Editing a minibinder against a thioesterase

The target was a thioesterase from a Candidatus Rokubacteria bacterium.

Target sequence: MTEPSFPGLVPGLRGERKAMVTRSMATTHAGGSGVLMAAWMILEMELTAQDSTQRFLPEGYTTVGYEICVRHRRPTPVGESFVTRTELLEVDGRKLLFRVEAHNPRELIGEGTLRRTIVRQGRLG

Starting binder sequence: MIEVTVDAGAVPAPESDEERVARLERVFQRALMEALEEMEERRAELEAAGDPDPGDVTLRVRVNPP

Structure prediction before any mutation:
Amino acid sequence: MTEPSFPGLVPGLRGERKAMVTRSMATTHAGGSGVLMAAWMILEMELTAQDSTQRFLPEGYTTVGYEICVRHRRPTPVGESFVTRTELLEVDGRKLLFRVEAHNPRELIGEGTLRRTIVRQGRLG
Amino acid sequence: MIEVTVDAGAVPAPESDEERVARLERVFQRALMEALEEMEERRAELEAAGDPDPGDVTLRVRVNPP
């Protein structure tokens, strides 16, 4: 039985993105000055994972997320940076499992896993 | 723990690859937004109650493809 293969798409691939917390990325629910919303941390994690594997996919292919399991533990105020890092842990056919972490300049602010699947985005050929 | 699981389902009409990708992304994003709204509400409640570290809120969102 033959399945599509993606040379170079192997466990150990890593991604990294840096972003600065802007007011639009922040919440002030309890009347504070604003801290990073989990939604933006998660967006950066998904983008980092997608970017880390895209170059190993043929034209017309991409990944889409279908699971995330994360915790957001520590606040990051408006004006501070945070870094997201991903590592590809498993490749199971078209299904990919990543470890994800986010840090502000002081500490780990979020961590967990996410799953993306390889999909054909358009026809080739 | 906040957990949302959704079945992607099938569409009633033929679907191009591009349309399928967009729909799957939309389903996941909607489920994620629902879970995130609940999480932010819980954090706001903890902060209003005076919790200096509102704690560790874990979120899990999963879409089951057909």

All structures and binding effects described here were computed, and however reasonable they look, none was measured.

1. The first candidate carried L32V and R43T, both in the binder's first helix. L32 had packed against the target's I42, and R43 had hydrogen-bonded to the backbone of the target's H72. Predicted binding was essentially unchanged, so the starting design remained the current lead. V32 reached the target's I42 and I68, while T43 made no lasting contact. Either both edits were tolerated, or new hydrophobic packing offset the lost hydrogen bond.

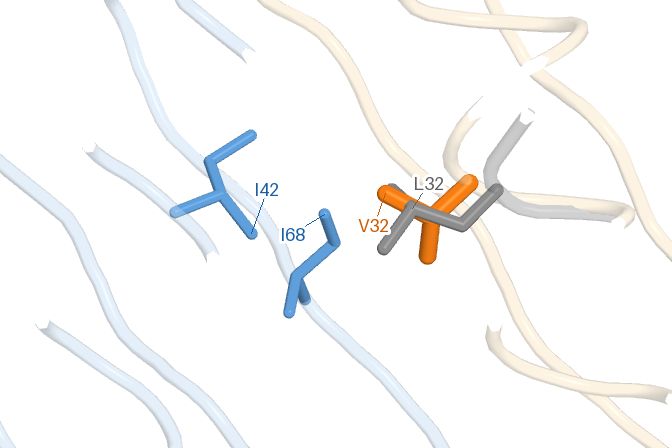
L32V beside the target's I42 and I68, with the old side chain in gray, the new one in orange and target residues in blue. Throughout, dashed lines are the polar contacts of just the one model drawn; some don't hold up in repeat predictions, and the text doesn't count them.

2. Next came M39E in the helix, with T58M, L59K and R60H in the binder's second strand. M39 had rested on the target's A38, and T58 had grazed its C69 to R71. L59 had paired backbones with the target's V70, while R60 had formed a salt bridge with its E67 and lain against C69. Predicted affinity fell sharply, and no reliable bound structure emerged. Putting charges at 39 and 59, near nonpolar target residues, may have been costly, though no edit could be singled out.

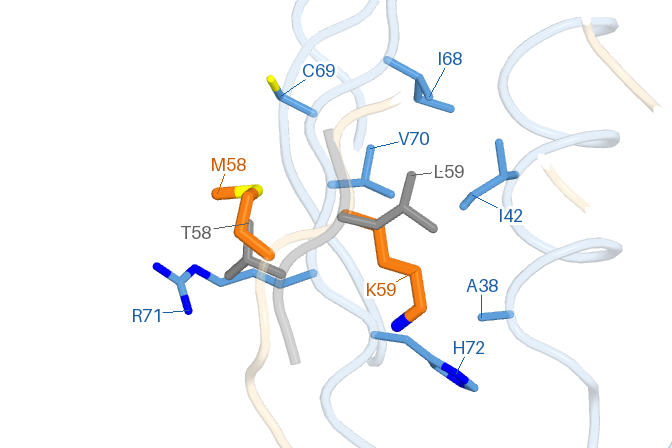
T58M and L59K with the target's A38, I42 and I68 to H72.

3. This candidate combined D17A, L36A, R60Q and V61A. On the target, D17 had formed a salt bridge with R120, L36 had covered A38 and A39, R60 had engaged E67 and C69, and V61 had met I68 through both backbone and side chain. The candidate was expected to be a much weaker binder. Both salt bridges vanished, A36 touched only the target's A39, and A61 kept the backbone bond without the packing. Alanine probably left hydrophobic surface uncovered, and the lost charge pairs may have added to the cost.

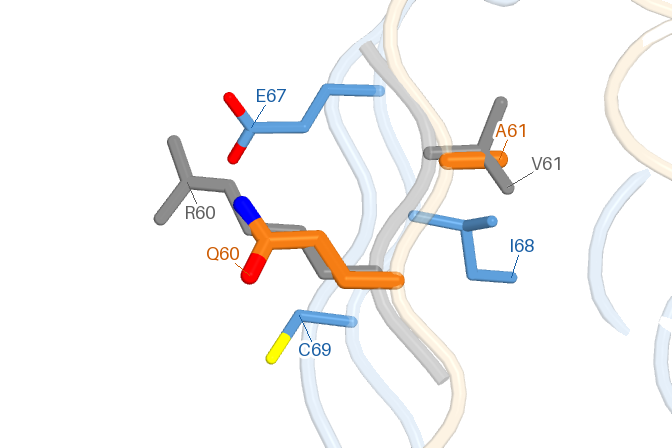
V61A and R60Q opposite the target's E67, I68 and C69.

4. D56G changed the loop before the binder's second strand, and L59F changed the strand itself. D56 had lain against the target's R71 in a salt bridge, and L59 had been hydrogen-bonded to its V70, backbone to backbone. The modelled interface deteriorated. F59 kept that bond and added packing on the target's V70, but G56 only brushed its R71 and H72. The missing charge pair was a likely cause, perhaps along with a more flexible loop.

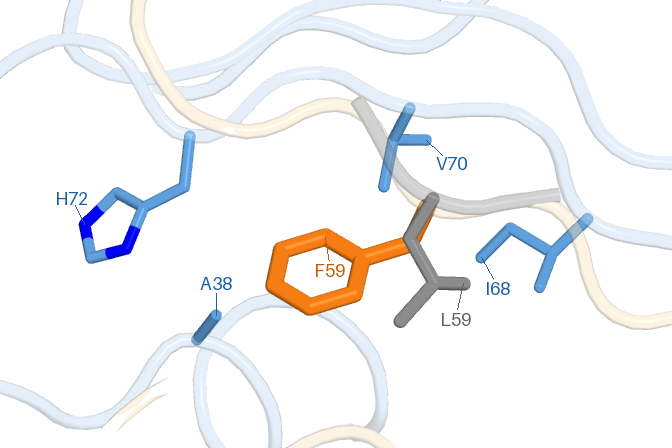
L59F among the target's A38, I68, V70 and H72.

5. Here L59F was joined by L32G, L36I and A44M. On the target, L32 had packed against I42 and L36 against A38 and A39, while A44 had skimmed H29 and L59 had paired with V70. Predicted binding was far weaker, with no trustworthy placement of the binder. Glycine at 32 was a natural suspect, since it removes a hydrophobic side chain and tends to destabilize a helix, but the other edits could have contributed.

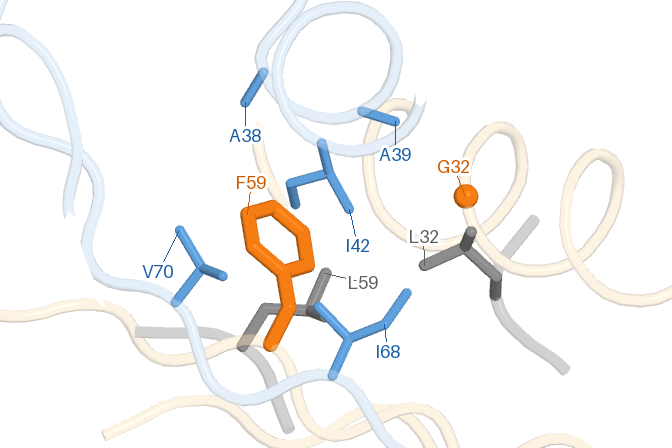
L59F and L32G near the target's A38, A39, I42, I68 and V70.

6. The edits were E40V, A44N, D53Y and R60G. E40 had lightly touched the target's T27, H29 and M37, and A44 its H29. D53, in the loop, had formed a salt bridge with the target's R74, as had R60 with its E67. Predicted affinity dropped steeply, and the complex could not be modelled with confidence. The edits removed the charges behind those bridges and put a flexible glycine in the pairing strand, and either could have mattered.

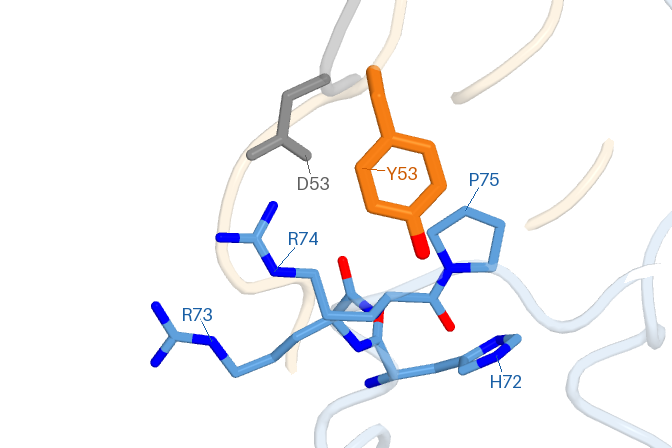
D53Y, laid onto the current lead's pose, beside the target's H72 to P75.

7. This candidate had F28L, R60M and R62S. The helix residue F28 had spread across the target's strand from G65 to I68. R60 and R62 had both formed salt bridges with the target's E67, although R62 also sat near its like-charged R115. The result was predicted to bind far more weakly and had no convincing bound position. Leucine presumably could not cover the strand as a flat ring did, and the target's E67 lost its arginine partners at the same time.

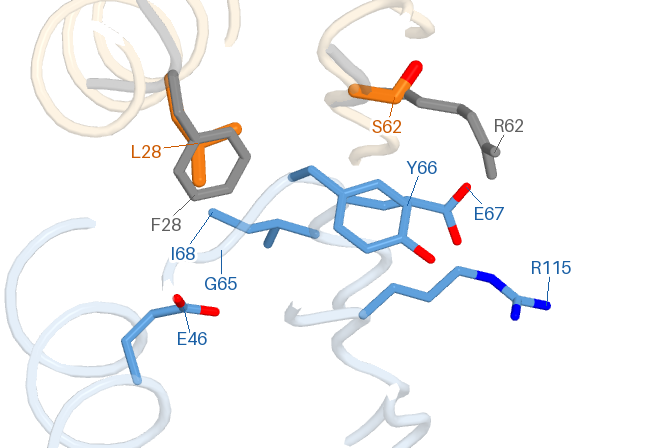
F28L and R62S with the target's E46, G65 to I68 and R115.

8. E40I came together with D56R and V57A. E40 had made glancing contact around the target's H29 and M37, D56 had paired with its R71, and V57 had just reached its V70 to H72. Predicted binding became much weaker, and the binder's position was left uncertain. Charge reversal offered a plausible explanation, because an arginine at 56 would face the target's R71 and repel it.

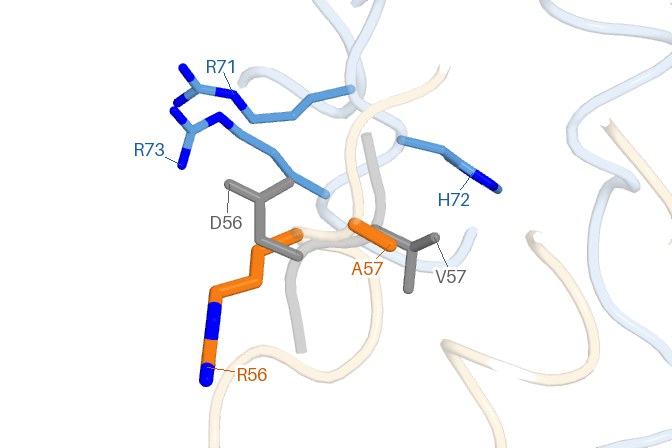
D56R and V57A next to the target's R71, H72 and R73.

9. Then came E47I and D56P. E47, in the helix, had rested on the target's A30, and D56 had held the salt bridge with its R71. This candidate was expected to be a weaker binder. I47 still touched the target's A30, and P56 packed on its R71 and R73 without any charge pairing. Glycine, arginine and proline at 56 had now all accompanied losses, suggesting that the acid mattered, though it was never changed alone.

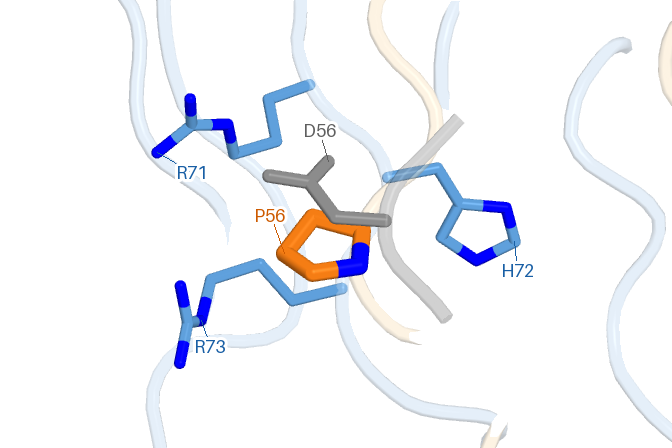
D56P against the target's R71, H72 and R73.

10. The next set was F28Y, R43Q and G55L. F28 had covered the target's G65 to I68, R43 had bonded to the backbone of its H72, and G55, in the loop, had scarcely reached its H72 and R73. Predicted affinity rose, and this candidate became the current lead. Y28 kept its ring on the target's G65 to E67 and added a hydrogen bond to E46. L55 packed on the target's P75, while Q43 had no stable partner. The gain probably came from the new hydroxyl, the new hydrophobic contact in the loop, or both.

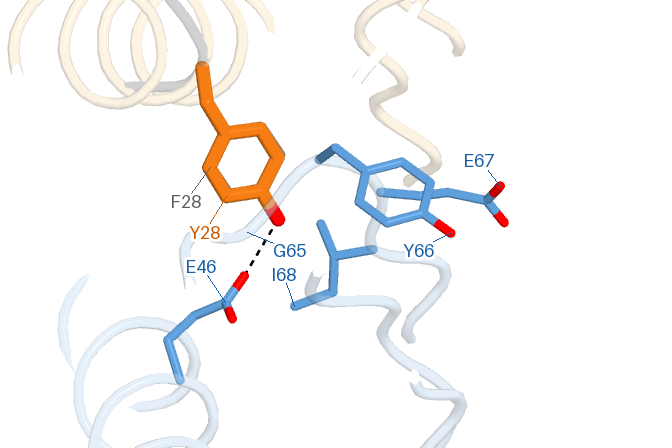
F28Y with the target's E46 and G65 to I68.

11. E25T, L55I and R62Y were made on that new lead. On the target, E25 had packed against V64 and L55 against P75, and R62 had formed a salt bridge with E67. The modelled interface deteriorated badly. T25 hardly reached the target's V64, and I55 lost its P75. Y62 lay on the target's Y66 and E67 but could not supply the charge. Threonine and isoleucine branch close to the backbone and may have lacked the reach needed, compounding the loss of the bridge.

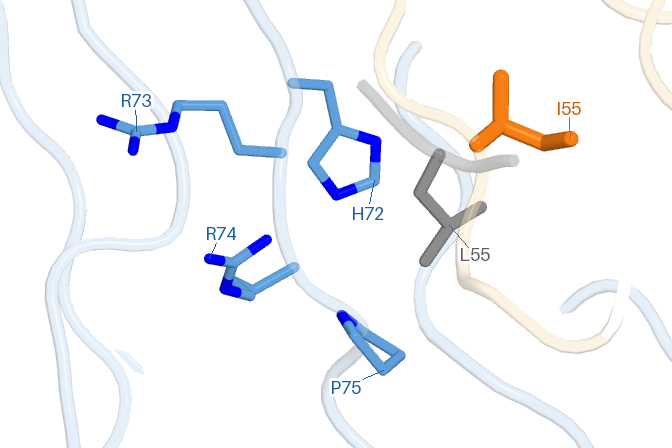
L55I beside the target's H72 to P75.

12. This candidate paired L32M with R60E. L32 had packed on the target's I42, and in the current lead R60 had lain against its C69 without the earlier salt bridge. Predicted binding stayed about level, and neither edit was kept. M32 touched the target's I42 and I68, while E60 stayed on its C69 despite the like-charged E67 nearby. Unless methionine masked a penalty, arginine at 60 was dispensable, which suggested that the earlier losses involving this position owed much to other edits.

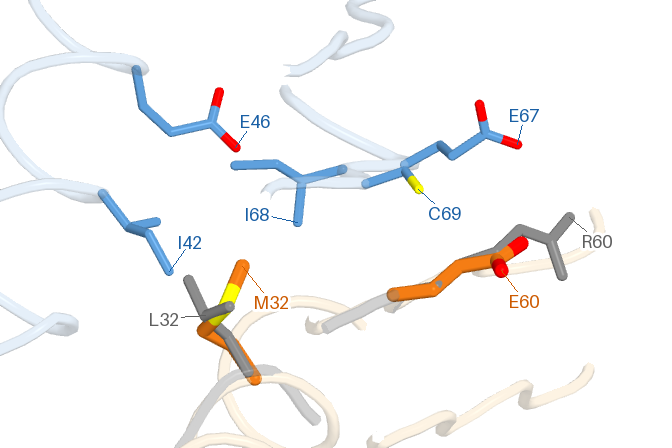
R60E and L32M with the target's I42, E46 and E67 to C69.

13. Two conservative helix edits followed, D17E and L36I. D17 had touched the target's R120 and G122, with a salt bridge to the former, and L36 had covered its A38 and A39. The candidate was predicted to bind more tightly and took over as the current lead. E17 formed a salt bridge with the target's R94, and I36 packed on its A39 and I42. The binder's E40 gained hydrogen bonds to the backbone of the target's A38 and A39, and M39 reached the target's H72, though Y28 lost its packing on the target's E46. The helix seemed to have settled into a better fit. L36I had also been in candidate 5, so that loss probably came from its companions.

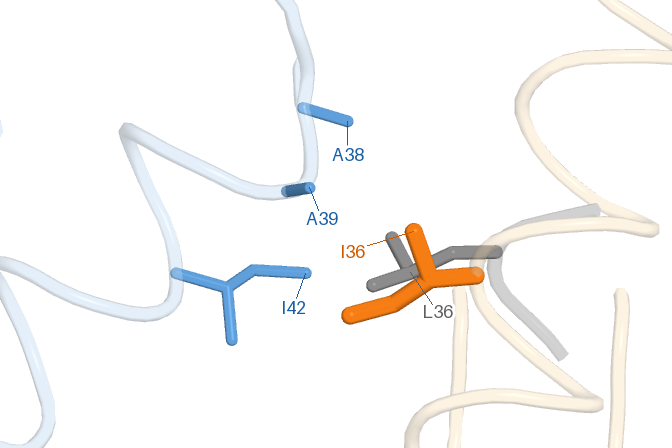
L36I against the target's A38, A39 and I42.

14. The edits here were L24V, I36L, L55A and R62D. On the target, L24 had packed against V64, I36 against A39 and I42, and L55 against H72, R74 and P75, while R62 had paired with E67. Predicted affinity fell a long way, and no dependable complex was obtained. The smaller side chains at 24 and 55 probably gave up packing, and an aspartate at 62 would have faced the target's acidic E67.

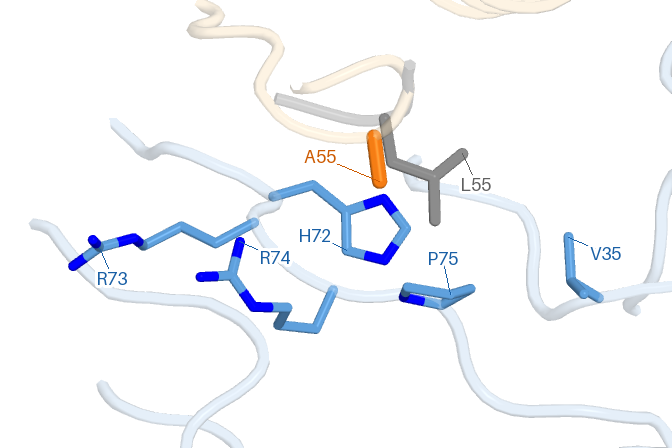
L55A with the target's V35 and H72 to P75.

15. This candidate carried E40K and E47P, both in the helix. E40 had packed on the target's M37 and bonded to the backbone of its A38 and A39, while E47 had grazed its H29, G31 and S33. It was expected to be a far weaker binder. K40 kept the packing but lost the hydrogen bonds, and P47 only brushed the target's H29. The binder's I36 also lost the target's I42, and M39 and Q43 lost its H72. Lysine cannot accept hydrogen bonds from backbone amides as glutamate can, and proline may have distorted the helix.

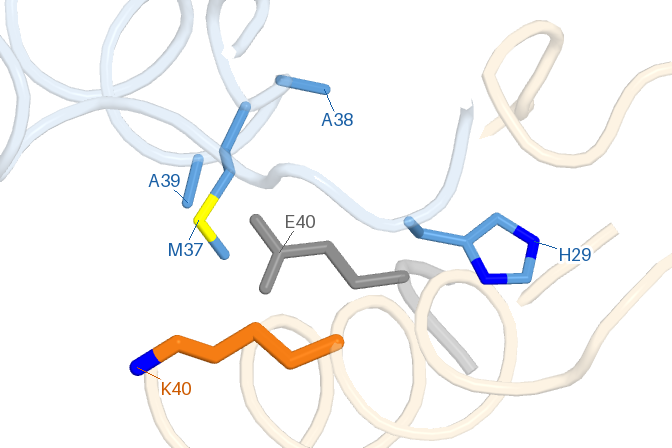
E40K near the target's H29, M37, A38 and A39.

16. V21A, E25Y, R26D and E47A all lay along the helix. V21 had packed on the target's V119 and E25 on its V64. R26 had no regular partner, and E47 had only skimmed the target's loop around G31. Predicted binding was stronger, making this the current lead. A21 still touched the target's V119, Y25 spanned its V64 and G125, and A47 sat on its A30. The binder's E17 and E18 now packed on the target's R120, with E18 forming a salt bridge. A larger ring at 25 and a small, helix-friendly residue at 47 may have improved the fit. D26 made no steady contact, so the contacts did not explain any part it played.

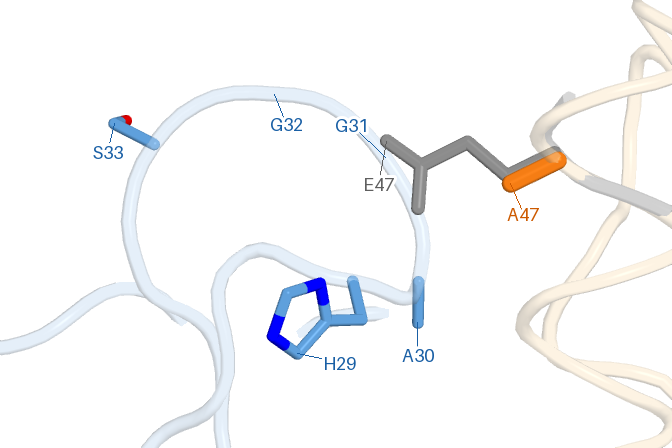
E47A beside the target's H29 to S33.

Candidate 16 was the best design overall and was predicted to bind far more tightly than the start, with a confidently modelled interface. It carried F28Y, R43Q and G55L from candidate 10, D17E and L36I from candidate 13, and its own V21A, E25Y, R26D and E47A.

Final binder sequence: MIEVTVDAGAVPAPESEEERAARLYDVYQRALMEAIEEMEERQAELAAAGDPDPLDVTLRVRVNPP

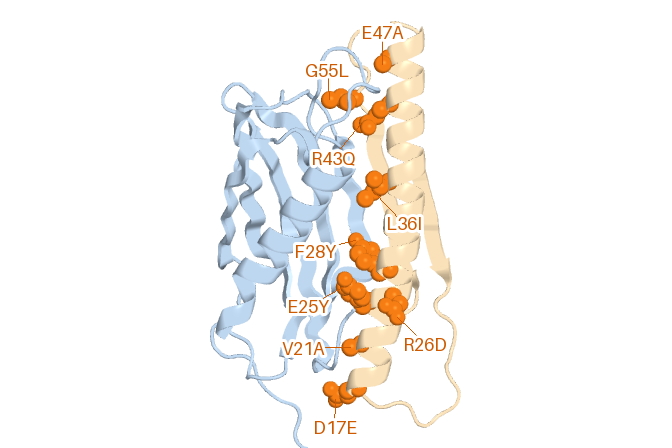
The final complex, with the target in pale blue, the binder in pale orange and the side chains that differ from the start as orange spheres.

Since edits always came in groups, the preferences at single positions were inferences. The predictions favored a binder strand, residues 57 to 63, paired backbone to backbone with the target's Y66 to H72, with V61 packed on the target's I68. Alongside it, they favored a helix with tyrosine at 28 to cover the target's strand and bond to its E46, and with hydrophobic residues at 32, 36 and 39 against its A38, A39 and I42. L24 and Y25 covered the target's V64, alanine suited 47, and L55 reached the target's P75.

The favored polar contacts were binder acids at 17, 18, 53 and 56 facing the target's R94, R120, R74 and R71, respectively, along with glutamate at 40 for the target's backbone and arginine at 62 for its E67. Positions 43 and 60 appeared more forgiving. The predictions argued against losing the charges at 40, 56 or 62, cutting hydrophobic contacts down to alanine or glycine, giving up the ring at 28, and putting glycine or proline into the helix.